A minibinder against an NADPH-dependent FMN reductase-like domain-containing protein from Bacteroidota

Target sequence: MNSTYTIVSGTNRTGSNTIKIARQYQRMLEEKGVPANLLTLENLDVSSRNDQIRELENRLLIPTGKFIFISPEYNGSIPGVLKSLFDSSDIQHCWWGKKALLVGVSTGRAGNLRGMEHLTGILHYLKMLVYHHKLPISVVNVLLHPDGSVKDEGTLRAINQQLDEFIAF

Starting binder: GDDDDDDDEELEEDKRILARFMREWLEFIEKKIKNGEDVEVYKNFYKEMLKFLENLKDLDDDELDEALQKFLQLTQLISQQQQQ

Folding the sequences together gives this model.
């Protein structure tokens, strides 16, 4: 039984709303007694299977059983750095058969539909078990306190319920 | 030549994607039915998703946003019922 959780902040942009939401998920998992790692793509060289990627795989990706992908939508898809992480990793040992929860982050009203659709397709190719309750967090800039924590009670309830479901998945 | 023309193509793609997300939920529920599991908590959600899928073709941008919000609201109601 693999109970290790990793939250992936799917952008390399500094100070992103994505990392703020990823930290919110981490805090809420910890409040539920579920320690979770946080992976940021900032300062990570995803351009090749280099020593940094091999170290990351062994320390973090391979031991993880459940992933939570928090991703913005860039140009109708996921960020290129997130795709490059998948492309540079040992897919059989990092992803195959593991469970995934998807969270889309957007400043627009339509949410992150295309990004989440593309990510779903990628994760299915990687033989991951993708949980069906995907959560688009739209107009995210108005849902946060200045310190980046989520202030909107409806959003907090949605995250809480999604996490309870995913823990049991 | 306004955002309206570009929005029509983007609107149709967004409709297809939302429909796929709704069908993923329906497939999850249908699998439970096939396995003989209790699906009472999903009954209203299932009926509402079928209605949305029938009507998605006719929605404009504002109506699609409303449909998305209602879809999310219904998923929240299911989660609340399961936890009670």

All structures and binding effects described here are computed, not measured.

Round 1. D14Y, F21Q and Q76V leave predicted affinity about level with the starting design, which remains the template, the best design so far. In helix 1, Y14 trades a salt bridge to the target's R114 for packing against L113 and R114. F21 lies across the target's L113, M116, E117 and K134, whereas Q21 only grazes L113 and K134. In helix 3, V76 loses touch with the target's A158. New contacts from the binder's Q82 may help offset these losses.

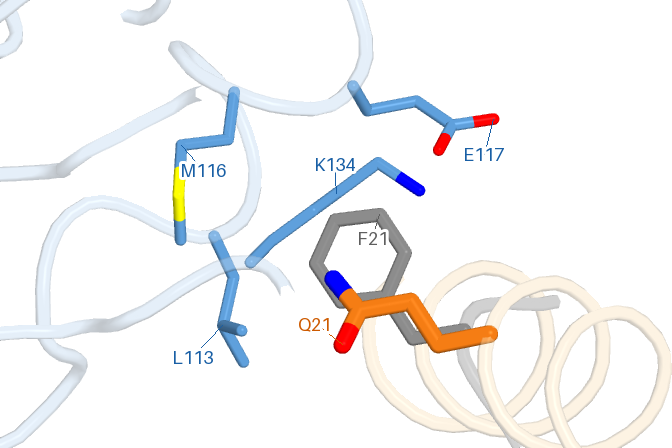
F21Q beside the target's L113, M116, E117 and K134, with the old side chain gray, the new one orange and target residues blue. Throughout, dashed lines are the polar contacts of just the one model drawn; the text goes by what most predictions agree on, which may be fewer bonds.

Round 2. With R20P, Q69H and L72M, predicted affinity falls sharply, and the binder cannot be placed reliably. R20 had a salt bridge to the target's E117, L72 rested on P136, and Q69 only brushed R109. Proline is the natural suspect, since it removes the charge and disrupts helical hydrogen bonding, but the swaps cannot be separated.

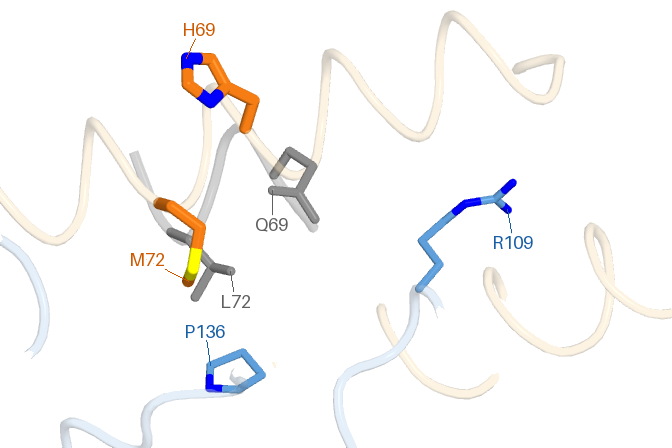
L72M and Q69H with the target's R109 and P136.

Round 3. Predicted affinity is far lower for W25L, D65E and Q76H, and the docking is uncertain. In the template, W25 covers the target's H132 and H133, Q76 meets A158, and D65 skims R109 and A110. Leucine probably cannot replace the broad indole face against two histidines.

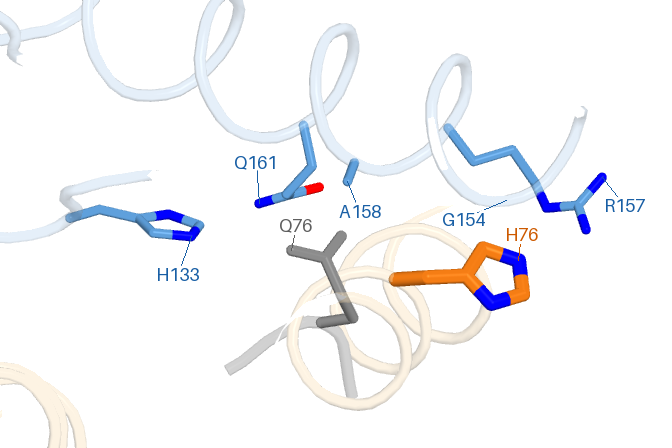
Q76H among the target's H133, G154, R157, A158 and Q161.

Round 4. E24R, W25F and Q80S bring a large fall in predicted affinity, with no dependable model of the complex. E24R puts a positive charge where an acid paired with the target's K134, and W25F shrinks the ring that lay on H132 and H133. Either could be costly, while Q80 had little contact to lose.

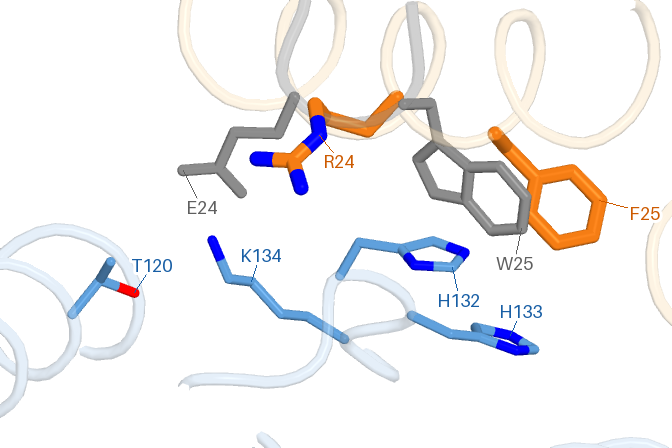
W25F and E24R near the target's T120, H132, H133 and K134.

Round 5. After E10Y, W25Q and F28Y, predicted affinity is much lower. The binder settles differently: Y10 leaves the target's R114 for R109 and A110, Q25 hydrogen-bonds to H132 in place of tryptophan's packing, and Y28 touches H132 and E165. Helix 3 loses its contacts with the target's P136 and A158. Three different replacements of W25 have now accompanied large losses, suggesting that the tryptophan helps seat the binder.

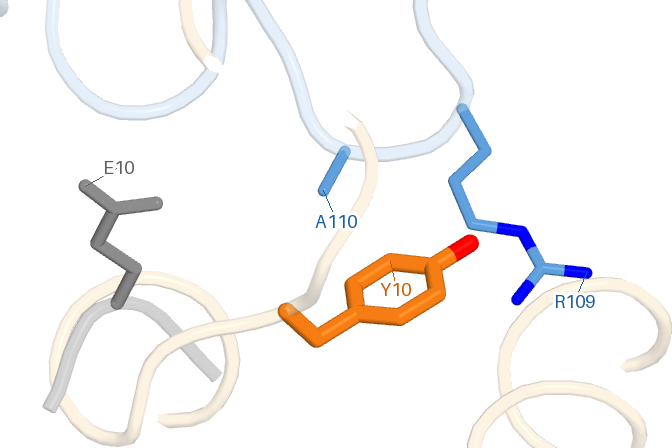
E10Y with the target's R109 and A110, the old binder laid onto the new pose.

Round 6. Predicted affinity rises with D14E, R20K and I78V, and this design becomes the template. The longer E14 lies against the target's L113, giving up aspartate's salt bridge to R114. K20 keeps the bridge to the target's E117, and the binder's R16 adds another, although E13 now sits near that like charge. Position 78 stays off the interface. Extra packing and a second basic partner for E117 could explain the gain, but no single swap can be credited.

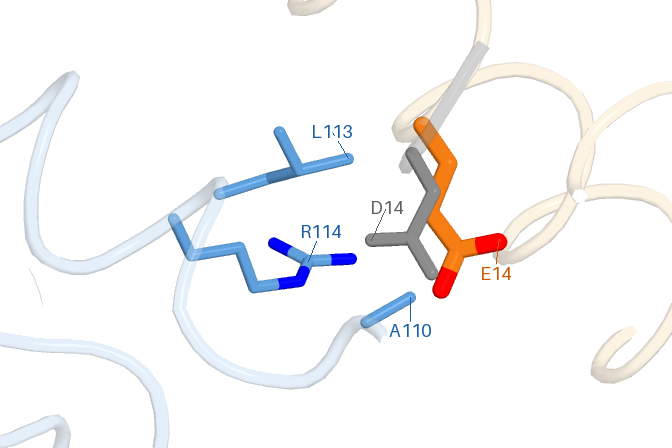
D14E beside the target's A110, L113 and R114.

Round 7. D5E, K31Q and Q83N make little difference to predicted affinity, so the template stands. Positions 5 and 31 have no lasting contact with the target before or after. Position 83 merely goes from brushing the target's D164 and E165 to brushing Q161 and D164.

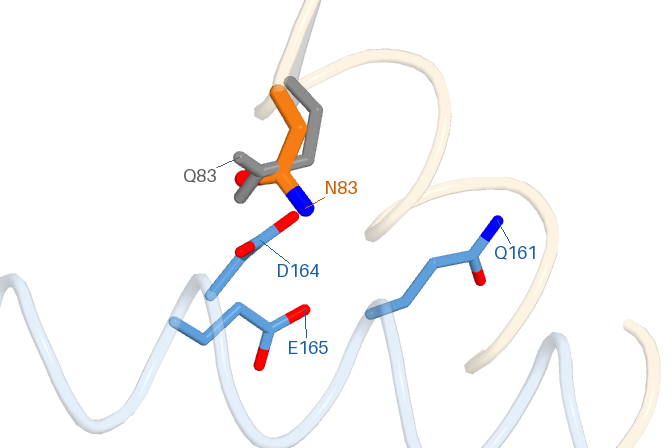
Q83N near the target's Q161, D164 and E165.

Round 8. For D6E, E10I and K51E, predicted affinity is essentially unchanged, and the template is kept. Positions 6 and 51, the latter in helix 2, lie clear of the target. I10 gives up a salt bridge with the target's R114, which appears dispensable, perhaps because the binder's E13 also pairs with that arginine.

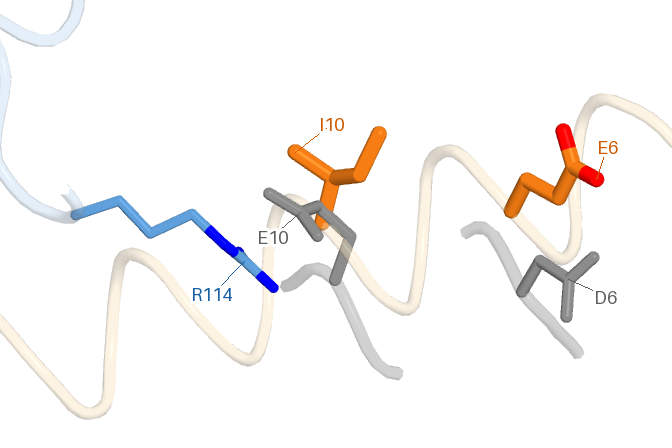
E10I and D6E with the target's R114.

Round 9. I17S, S79T and Q80L lower predicted affinity. I17 fits against the target's L113, R114 and E117; serine gains a hydrogen bond to E117 but offers less nonpolar surface and no longer reaches R114. T79 loses serine's hydrogen bonds to the target's H133 and E165, and L80 makes no steady contact. The cost plausibly comes from both helices.

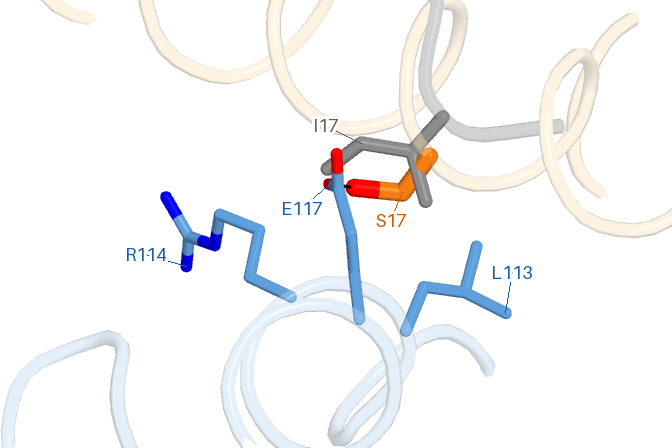
I17S against the target's L113, R114 and E117.

Round 10. Predicted affinity drops steeply with I17S, E24A and S79Y. S17 again hydrogen-bonds to the target's E117, while A24 cannot form the salt bridge with K134. The bulky Y79 leaves the target's H133 and E165 for Q161 and D164, and the binder's R16 loses E117. The fall exceeds that of round 9, which shares I17S, pointing toward the lost acid, the tyrosine or both.

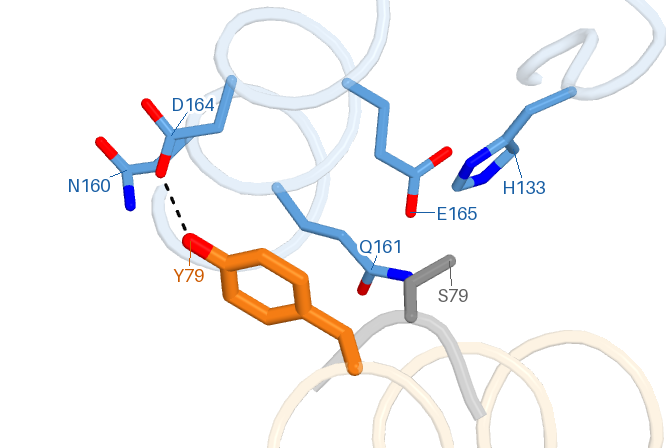
S79Y among the target's H133, N160, Q161, D164 and E165.

Round 11. R16F, I17F and S79Y give much lower predicted affinity. F16 forfeits the salt bridge to the target's E117. F17 keeps isoleucine's partners, and Y79 hydrogen-bonds to the target's H132 while touching H133, Q161 and E165. Yet the binder moves, and its E14 and F21 lose contact with L113 and E117 respectively, as though the larger rings displace it.

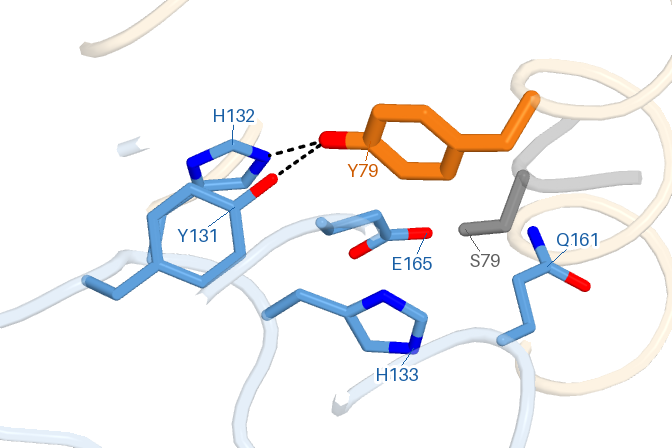
S79Y with the target's Y131, H132, H133, Q161 and E165.

Round 12. With E13P, R16W and E24T, predicted affinity is far lower and no trustworthy binding mode emerges. The swaps remove three salt bridges, to the target's R114, E117 and K134 respectively. Proline may also distort helix 1.

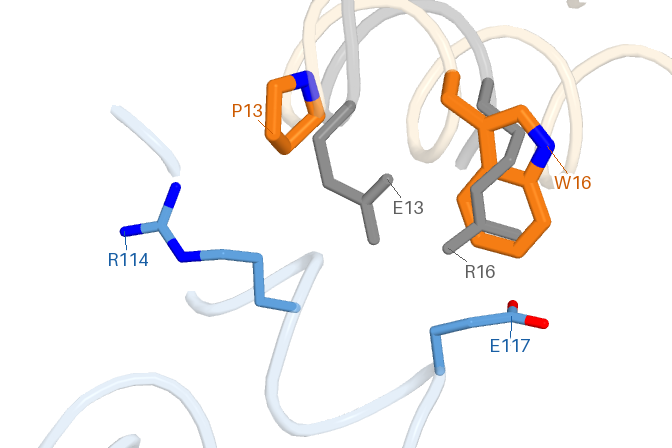
E13P and R16W beside the target's R114 and E117.

Round 13. Predicted affinity falls for E13Q, F21Y and F28W. Q13 replaces a salt bridge to the target's R114 with a hydrogen bond, W28 stays on H132, and the binder's R16 loses E117. Y21 hydrogen-bonds to the backbone of the target's K134 but leaves L113, M116 and E117. That lost packing may contribute, though F21Q gave up most of it in round 1 without a net cost, so the contacts do not settle the cause.

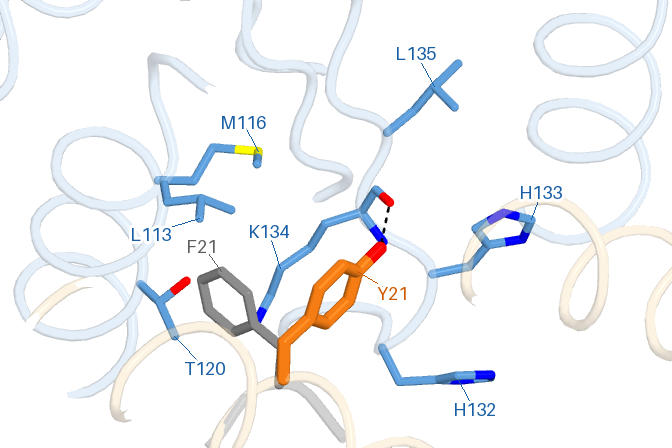
F21Y among the target's L113, M116, T120, H132, H133, K134 and L135.

Round 14. L64F, Q76V and Q80E raise predicted affinity, making this the new template. All three lie in helix 3. F64 reaches the target's L113, which leucine did not, adding a hydrophobic contact. V76 keeps the contact with the target's A158; Q76 and S79 no longer hydrogen-bond to H133, but the binder's T75 now does. E80 forms a salt bridge with the target's R157 and lies along Q161. Since Q76V also appeared in the neutral round 1, the new ring and charge pair are the likelier contributors.

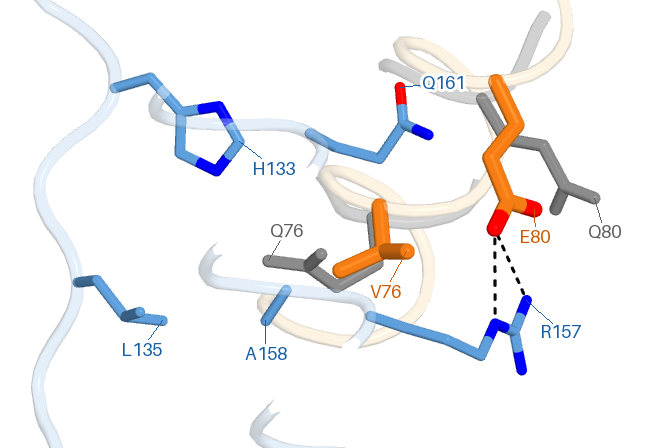
Q76V and Q80E with the target's H133, L135, R157, A158 and Q161.

Round 15. E24Q, F28L and V76K send predicted affinity far down, and the binder's placement becomes unreliable. Q24 lacks the charge that paired with the target's K134, L28 lacks the ring that met H132, and K76 brings a positive charge to A158, next to R157. Every replacement of E24 has come with a large loss, though always alongside other swaps.

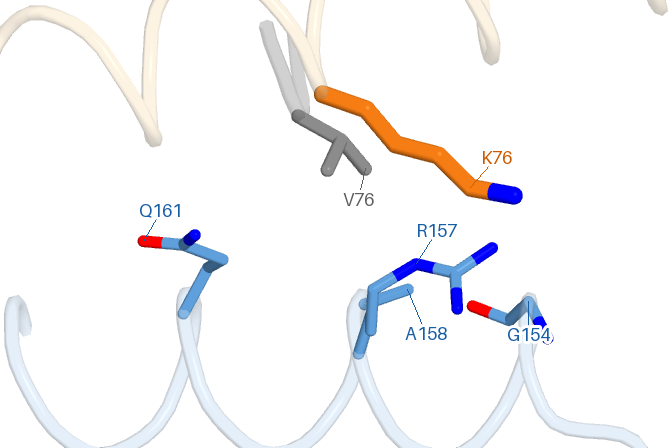
V76K near the target's G154, R157, A158 and Q161.

Round 16. Predicted affinity is lower with E10T, E13D and L72A. T10 loses the salt bridge to the target's R114, while D13 makes one. A72 still touches the target's P136, but the binder shifts: its acidic N-terminus finds new contacts as T75, V76 and S79 lose theirs with H133, A158 and Q161. Alanine may be too small to hold helix 3 in position.

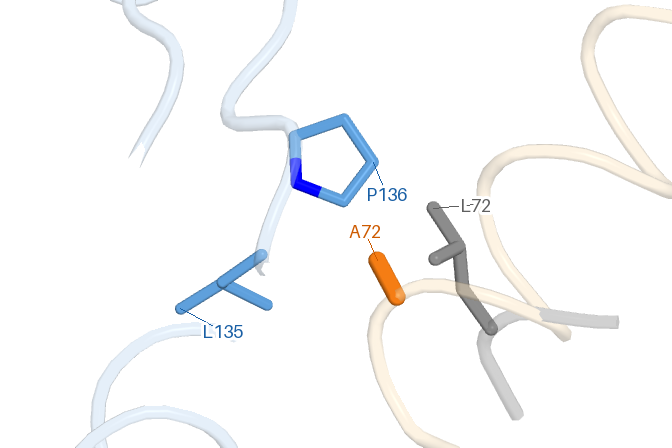
L72A beside the target's L135 and P136.

Round 17. E13W, I17K and F64M cut predicted affinity heavily, leaving no convincing arrangement of the complex. All three alter residues that met the target's L113 or R114. W13 removes an acid beside that arginine, K17 puts a like charge near it in a nonpolar site, and M64 removes the ring from L113.

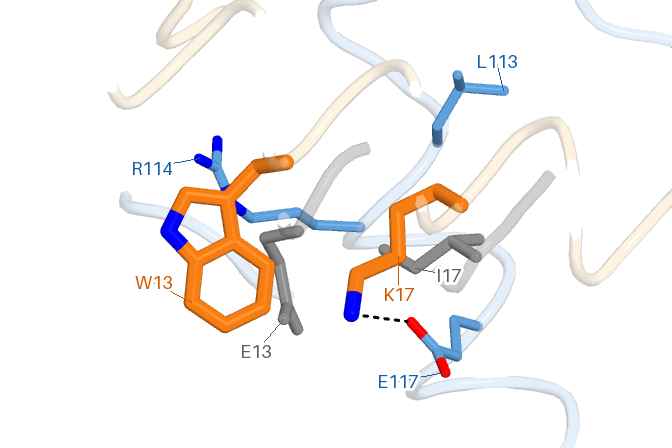
I17K and E13W with the target's L113, R114 and E117.

The best design is that of round 14, which carries D14E, R20K, I78V, L64F, Q76V and Q80E. Its predicted affinity is far higher than the starting binder's, and its interface is modelled with confidence.

Final binder: GDDDDDDDEELEEEKRILAKFMREWLEFIEKKIKNGEDVEVYKNFYKEMLKFLENLKDLDDDEFDEALQKFLQLTVLVSEQQQQ

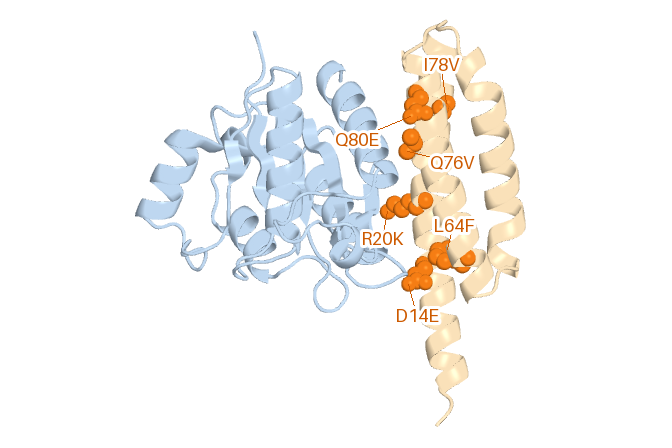
The final complex, with the target pale blue, the binder pale orange and side chains that differ from the start as orange spheres.

The predictions favor a nonpolar center edged with complementary charges, although swaps came in threes and each position's role is inferred. Around the target's L113, they favor the binder's I17, F21 and F64, with E14 alongside; position 21 seems the more forgiving, having tolerated glutamine once. The target's H132 and H133 suit W25 and F28, while P136 and A158 suit aliphatic side chains, L72 and V76. Small hydroxyl residues, T75 and S79, supply hydrogen bonds to the target's H133 and E165.

The favored charges are acids at binder positions 13, 24 and 80, facing the target's R114, K134 and R157, and bases at 16 and 20, facing E117. Binder positions 5, 6, 10, 31, 51 and 83 appear tolerant. The predictions argue against proline in helix 1, replacing W25 or E24, polar or bulkier residues at 17, shrinking L72, lysine at 76 and tyrosine at 79.